# A nanobody on the helical face of a bacterial acylphosphatase

The target is a bacterial acylphosphatase: MTERQRRYFLVAGRVQGVGFRYFTRATACELGLGGFVRNRPDGLVEIEVEGEVVAMGEFEKAVRKGPPGARVETFTTEPRPLAASSPREFTIAV

The starting binder is a nanobody of 114 residues: QVQLVESGGGLVQAEGSLRLSCLVSGDVSSIYGMGWYRQAPGKQREFVARILSLGFIEYADSVRGRFTISKDNSKKTLYLQMGSLQPEDTAVYYCRLRDRNLYWGQGTQVTVSS

Folding the sequences together gives this model.
């Protein structure tokens, strides 16, 4: 129950300008996860997130659905090595 | 010290309705989210519904369309309106609040008979 993981997500669709990054941060904060979310110049949204495995599963389910007004068309994920120290915050990166 | 007290559970027949309440007492800082989780006998605690900061609302697929989460800030109360209840909804329902810390209520039993 204390197992941790870190993952990268790349999200495509109607995901910029629709509150997606704010929804992502709110979800991560509620679930106690750290990392960041960032709009890419190519219209994609990228997320790197780390925390307990159960919370990570809840996070992925929520982000795949997205907020009202978003449409997630493609959602890819990759594992990442855990950060040297667990991130304490989840930020919207520039 | 934040405390969460659930109420409104009980025994109900299938297709019935219940409304759960969760009274929040104590000093809360910036709330990241509030929600409901449930745990059936022999199962892991599972997500039911939540309201996030900025007002985003999420439901588990199993309850979407049947349950409605809401809150009344003036009464410091979170609600879960449960409709079209089925036996598989039988569980202890827990209120959860995340600010800088995570708080759980003691839970309220919901039992749905067939």
């Amino acid at each position: 129950m204390t197992e941790r993981q870190r993952r990268y997500f790349l999200v495509a669709g109607r995901v910029q300008g629709v509150g997606f990054r704010y929804f992502t941060r709110a979800t991560a904060c509620e679930l106690g996860l750290g990392g960041f979310v960032r709009n890419r110049p190519d219209g994609l949204v990228e997320i790197e997130v780390e925390g307990e495995v159960v919370a990570m599963g809840e996070f992925e389910k929520a982000v795949r659905k997205g907020p009202p007004g978003a449409r997630v068309e493609t959602f890819t994920t990759e594992p990442r090595p855990l950060a040297a120290s667990s991130p304490r915050e989840f930020t919207i990166a520039v | 010290q934040v405390q969460l007290v659930e109420s409104g559970g009980g025994l109900v027949q299938a297709e019935g309705s219940l409304r759960l309440s969760c009274l929040v007492s104590g000093d809360v800082s910036s709330i990241y989210g509030m929600g409901w989780y449930r745990q059936a006998p022999g199962k892991q605690r599972e997500f039911v519904a939540r309201i996030l900061s900025l007002g985003f609302i999420e439901y588990a697929d199993s309850v979407r369309g049947r349950f409605t989460i809401s809150k009344d800030n003036s009464k410091k109360t979170l609600y879960l309106q449960m409709g079209s209840l089925q036996p598989e909804d039988t569980a202890v329902y827990y209120c959860r609040l995340r600010d800088r810390n995570l708080y759980w209520g003691q839970g309220t039993q919901v039992t749905v008979s067939s």

The site is mostly helical. Target Tyr22, Phe23, Ala26 and the loop residue Pro67 form a largely nonpolar patch, which meets Leu52, Leu54 and Phe56 in the binder's CDR2 loop. Target Glu30 meets Arg96 and Arg98 of CDR3, target Glu58 meets binder Tyr37 and Arg50, and target Lys65 pairs with binder Asp61. Numbering is sequential along each chain and follows no antibody scheme.

All structures and effects on binding described here are computed, not measured. Each trial edits the current lead, the best design so far, beginning with the starting binder.

## Target Glu30 and Lys65

Trial 1 changes binder Arg98 to Lys, and predicted affinity turns out lower. Arginine lies against target Glu30 and donates a hydrogen bond to its backbone. Lysine keeps the charge and the packing but loses that bond, probably because its amine lacks the reach and geometry of a guanidinium group. Binder Arg50 gains some packing on Glu30, apparently too little to compensate, and Arg98 stays.

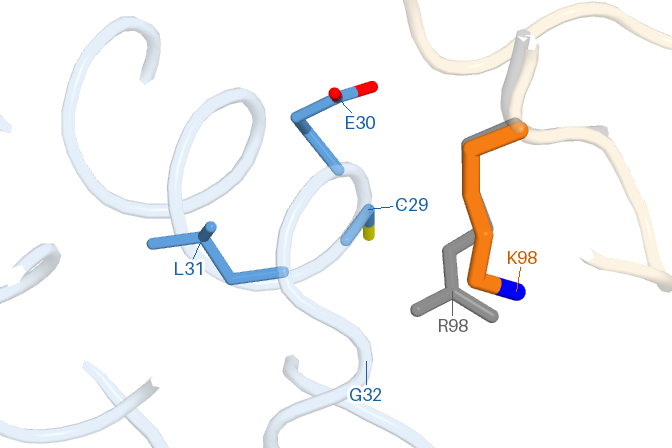
Arg98 to Lys beside target Cys29, Glu30, Leu31 and Gly32, with the old side chain gray, the new one orange and the target residues blue. The close-ups each come from a single predicted structure, whose polar contacts are dashed; the text counts only contacts that most of the models share.

In trial 2, binder Glu58 to Asp merits a look because it is predicted to improve binding. The glutamate rests against the ring of target Phe23, whereas the shorter aspartate forms a salt bridge with target Lys65. The gain plausibly comes from giving the carboxylate a charged partner in place of a nonpolar neighbor. Asp58 is carried forward.

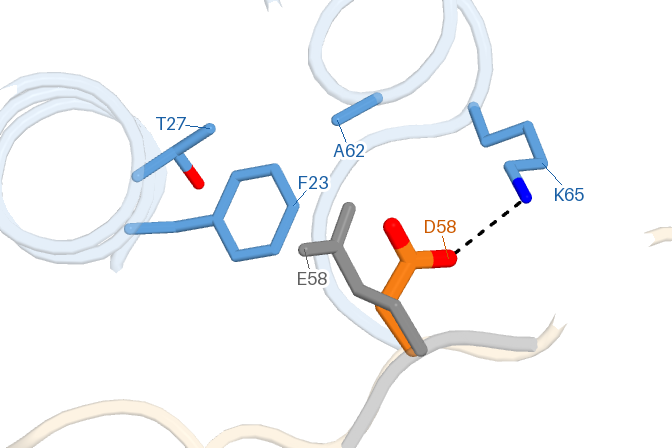
Binder Glu58 to Asp, with target Phe23, Thr27, Ala62 and Lys65.

## The aromatic patch and nearby Cys29

The Phe56 to Leu variant of the binder, in trial 3, is modelled as engaging the target far less strongly than the current lead. Phenylalanine spans target Tyr22, Phe23 and Pro67, while leucine reaches only Phe23, although binder Arg50 again picks up packing on target Glu30. This patch seems to need the breadth of a ring as well as hydrophobicity. Phe56 stays.

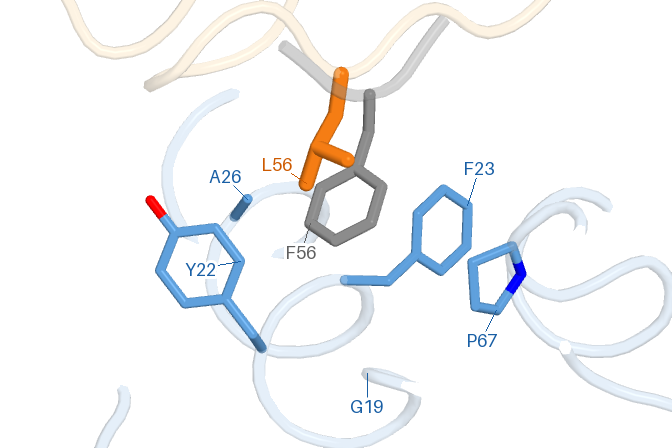
Phe56 to Leu, with target Tyr22, Phe23 and Pro67.

Trial 4 combines binder Gly33 to Asp, Leu54 to Val and Asp58 to Tyr, and it likely loses heavily to the current lead on predicted binding. The variant cannot be placed reliably on the target, so its contacts are unknown. In the lead, Gly33 grazes target Glu30, Leu54 rests on target Tyr22, and Asp58 pairs with target Lys65. Repulsion from Glu30, a shorter reach toward Tyr22 and removal of the salt bridge could each contribute. None of the edits is kept.

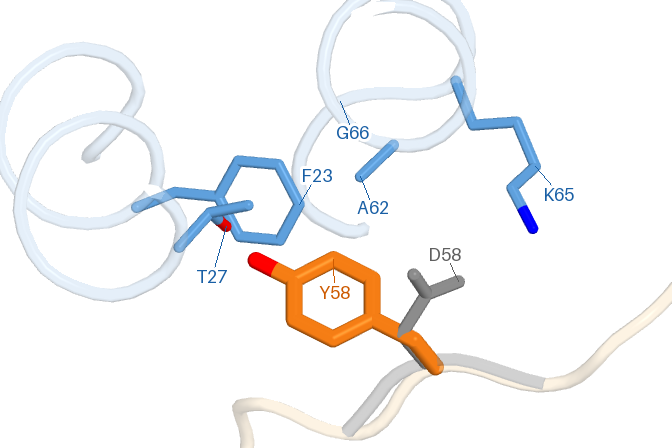
Asp58 to Tyr, with the variant laid onto the earlier design's pose near target Phe23, Thr27, Ala62 and Lys65.

In trial 5, computed affinity following binder Tyr32 to Lys turns out higher. The CDR1 tyrosine lies against target Cys29 and Glu30, and lysine keeps only the Cys29 contact. A positive charge may suit the surroundings of Glu30, but no new salt bridge appears, so the contacts do not explain the gain. Lys32 joins Asp58 in the current lead.

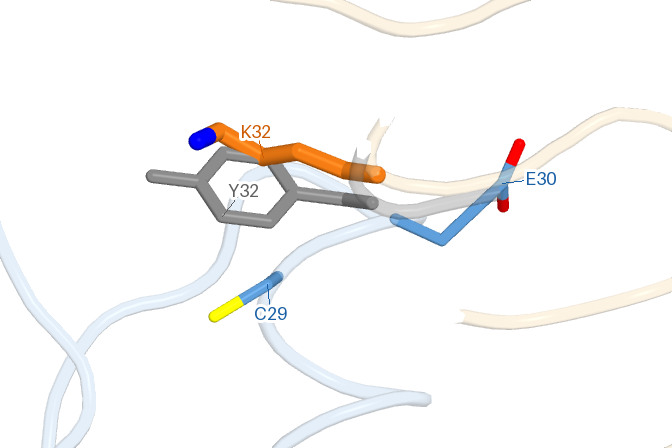
Tyr32 to Lys beside target Cys29 and Glu30.

Trial 6, with binder Leu52 to Phe, Phe56 to Tyr and Tyr59 to His, merits a look because it is predicted to impair binding severely. No dependable bound arrangement emerges. In the lead, Leu52 nestles among target Phe23, Ala26, Thr27 and Glu30, Phe56 covers the aromatic patch, and Tyr59 makes a backbone hydrogen bond to target Lys65. A ring at 52 or a hydroxyl at 56 could crowd this close fit, but the effects cannot be separated. The lead is unchanged.

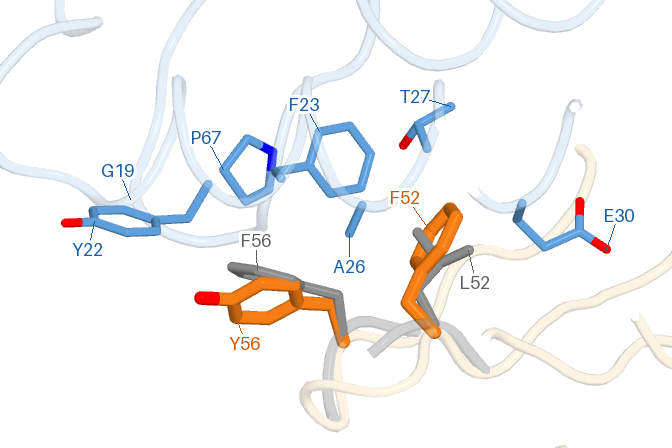
Phe56 to Tyr and Leu52 to Phe, laid onto the earlier design's pose, with target Tyr22, Phe23, Ala26, Thr27, Glu30 and Pro67.

In trial 7, the binder's Phe56 to Met variant is expected to engage the target less strongly than the current lead. Methionine reaches target Tyr22 and Phe23 but misses Pro67, and binder Leu54 loses its own contact with Tyr22. The penalty is smaller than leucine's on the earlier lead, which suggests that coverage of the patch matters. Phe56 is retained.

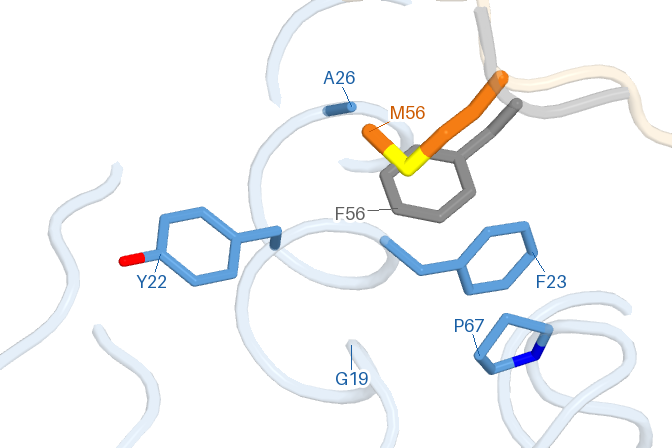
Phe56 to Met, with target Tyr22, Phe23 and Pro67.

## Backbone hydrogen bonds at Lys65 and Glu30

Against the current lead, binder Tyr59 to Thr in trial 8 likely ties on predicted binding. The hydrogen bond to target Lys65 comes from the binder's backbone and survives the change of side chain. Binder Arg64 no longer sits near the similarly charged Lys65, with no evident benefit. The edit is not adopted here.

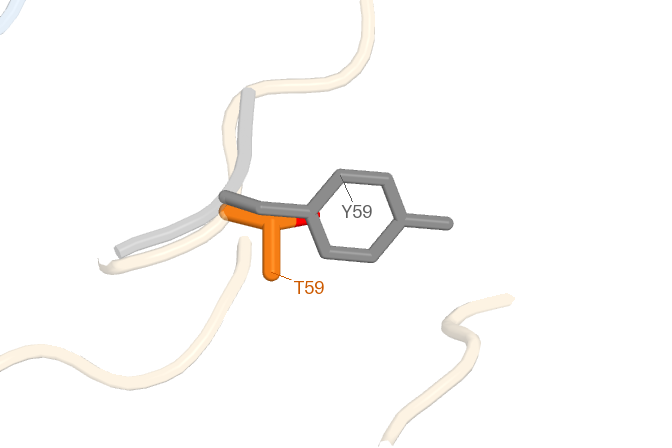
Tyr59 to Thr, with no target residue near enough to be drawn.

Trial 9 changes binder Arg96 to Lys, and predicted affinity turns out essentially unchanged. Lysine preserves the salt bridge with target Glu30 while giving up the hydrogen bond to its backbone. Charge therefore appears to be the main requirement at 96. The lead keeps its arginine.

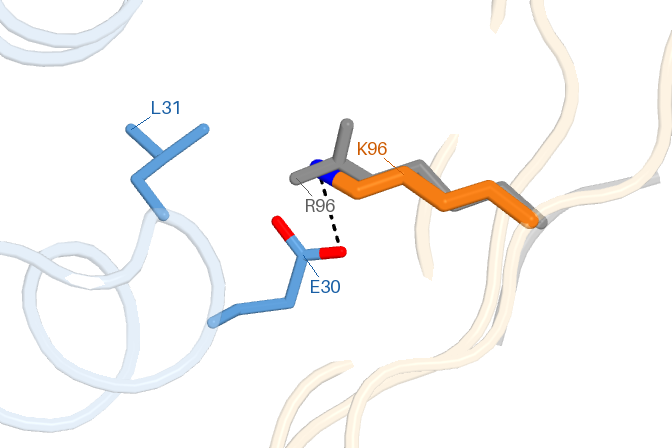
Arg96 to Lys beside target Glu30 and Leu31.

Trial 10 repeats binder Arg98 to Lys, now alongside Lys32 and Asp58, and is of interest because it again impairs computed binding. As before, packing on target Glu30 survives and the bond to its backbone does not. The same substitution thus carries different costs at 96 and 98, although both face the same glutamate. Arg98 remains.

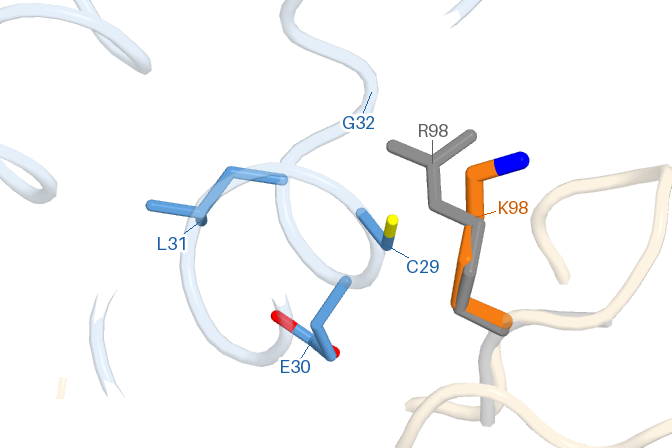
Arg98 to Lys, with target Cys29, Glu30, Leu31 and Gly32.

## The helix from Phe23 to Glu30

The trial 11 variant, with binder Leu52 to Ile, Ser53 to Glu and Leu102 to Glu, is predicted to engage the target far less strongly than the current lead. Isoleucine retains target Ala26, Thr27 and Glu30 but loses Phe23. Where serine only brushes Ala26, Glu53 forms a salt bridge with target Arg25. Position 102 has no lasting target contact before or after. The lost packing or an indirect effect of the new charge on CDR3 might be responsible. The set is dropped.

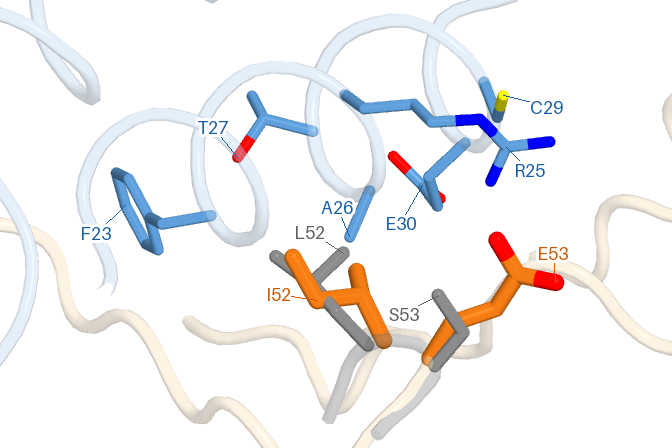
Leu52 to Ile and Ser53 to Glu, with target Phe23, Arg25, Ala26, Thr27 and Glu30.

In trial 12, binder Arg98 to Ser likely loses to the current lead by a wide margin in modelled binding. The variant has no trustworthy placement on the target. Serine is uncharged and probably too short to reproduce either the packing on target Glu30 or the bond to its backbone, which would explain why it fares worse than lysine. Arg98 stays.

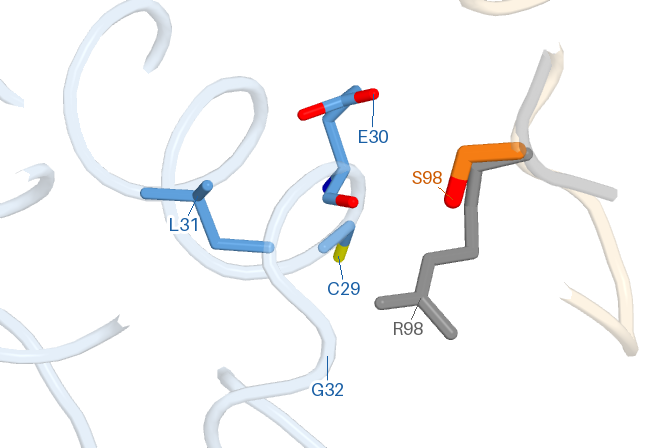
Arg98 to Ser, laid onto the earlier design's pose beside target Cys29, Glu30, Leu31 and Gly32.

Expected affinity following binder Ser53 to Gly, in trial 13, turns out about the same. Both residues merely brush target Ala26, so the serine hydroxyl seems to contribute little. The lead is unchanged.

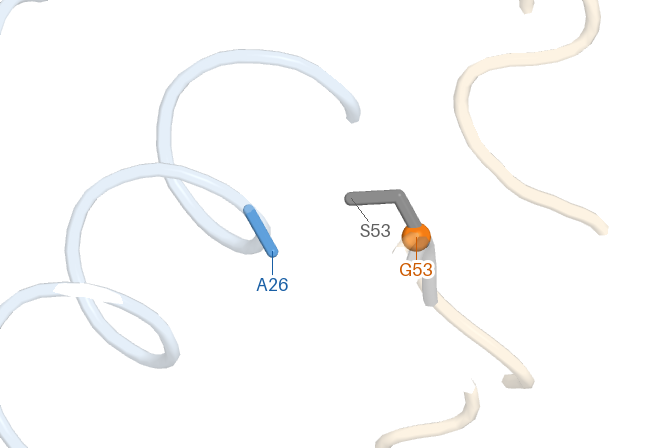
Ser53 to Gly beside target Ala26.

Trial 14, with binder Leu52 to Ile, Ser53 to Glu and Tyr59 to Thr, is of interest because it improves computed binding. Ile52 keeps leucine's contacts with target Phe23, Ala26, Thr27 and Glu30. Glu53 lightly touches target Arg25 and Cys29 as well as Ala26, without a salt bridge, and Thr59 preserves the backbone bond to target Lys65. Compared with trial 11, this variant retains Leu102 and carries Thr59, so the outcome of the shared edits appears to depend on their company. No single edit can take the credit, and all three are carried forward.

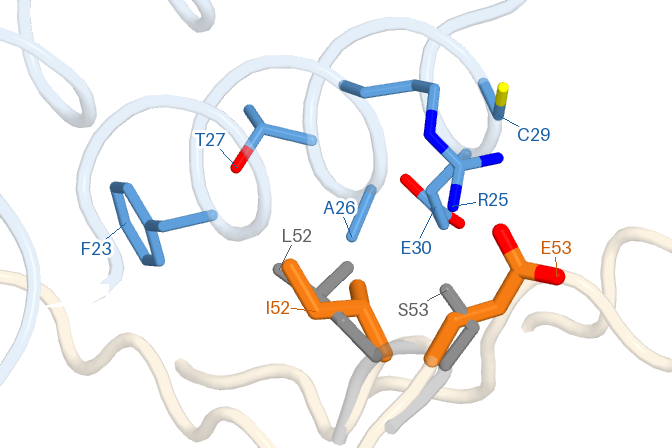
Leu52 to Ile and Ser53 to Glu, with target Phe23, Arg25, Ala26, Thr27, Cys29 and Glu30.

## Between target Glu30 and Glu58

In trial 15, the binder with Arg50 to Trp, Arg96 to Asn and Arg98 to Lys is modelled as engaging the target far less strongly than the current lead. Its bound position is uncertain. In the lead, Arg50 forms salt bridges with target Glu30 and Glu58, while Arg96 and Arg98 also hold Glu30. Removing positive charge at 50 and 96 probably undermines this network, on top of an edit at 98 that is unfavorable alone. The lead stands.

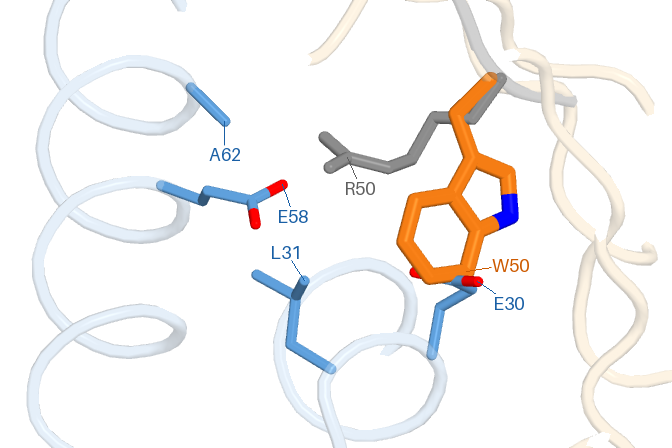
Arg50 to Trp, laid onto the earlier design's pose near target Glu30, Leu31, Glu58 and Ala62.

Trial 16 combines binder Arg50 to Thr, Leu54 to Phe and Thr59 to Arg, and it likely loses heavily to the current lead on predicted binding. Again the complex is too uncertain to give contacts. Threonine cannot replace the salt bridges of Arg50, phenylalanine may fit target Tyr22 less well than leucine, and Arg59 adds positive charge where the backbone binds target Lys65. Any of these could contribute, and none is kept.

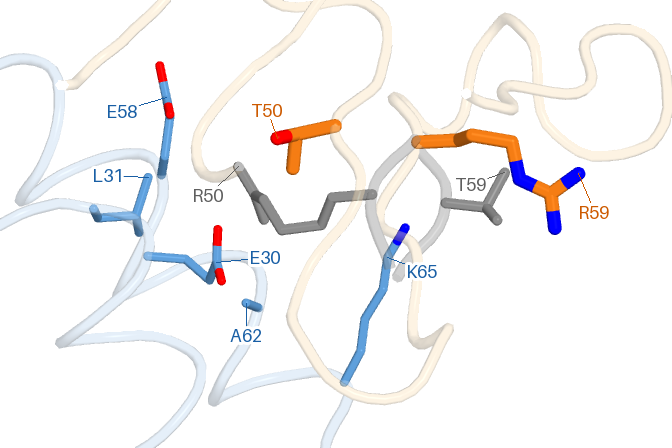
Arg50 to Thr and Thr59 to Arg, with target Glu30, Glu58 and Lys65.

## The interface as a whole

The best design is that of trial 14, which carries Tyr32 to Lys, Leu52 to Ile, Ser53 to Glu, Glu58 to Asp and Tyr59 to Thr. It is predicted to bind far better than the starting binder, and its interface is modelled with confidence.

Its sequence is: QVQLVESGGGLVQAEGSLRLSCLVSGDVSSIKGMGWYRQAPGKQREFVARIIELGFIDTADSVRGRFTISKDNSKKTLYLQMGSLQPEDTAVYYCRLRDRNLYWGQGTQVTVSS

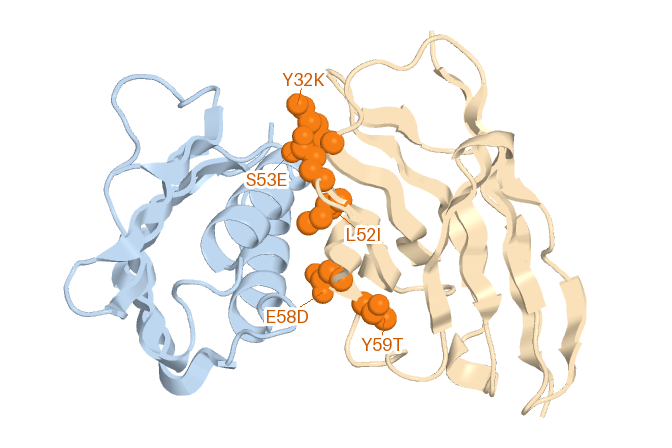
The whole final complex, with the target pale blue, the binder pale orange and the side chains that differ from the start as orange spheres.

The predictions favor a nonpolar center flanked by complementary charges. Binder position 56 does best with phenylalanine spanning target Tyr22, Phe23 and Pro67, supported by Leu54 on Tyr22 and by leucine or isoleucine at 52 against the helix.

Around target Glu30, they favor arginine at binder position 98 and either arginine or lysine at 96, with lysine preferred to tyrosine at 32. Binder Arg50, which bridges target Glu30 and Glu58, looks worth preserving, although it is never edited alone. Target Lys65 is best met by binder Asp58 alongside Asp61. Binder positions 53 and 59 allow some freedom, as one sits at the rim and the other binds through its backbone.

The predictions argue against replacing Phe56 with leucine or methionine, shortening Arg98, and combinations that strip positive charge from around the target's glutamates or add bulk to the closely packed parts of CDR2.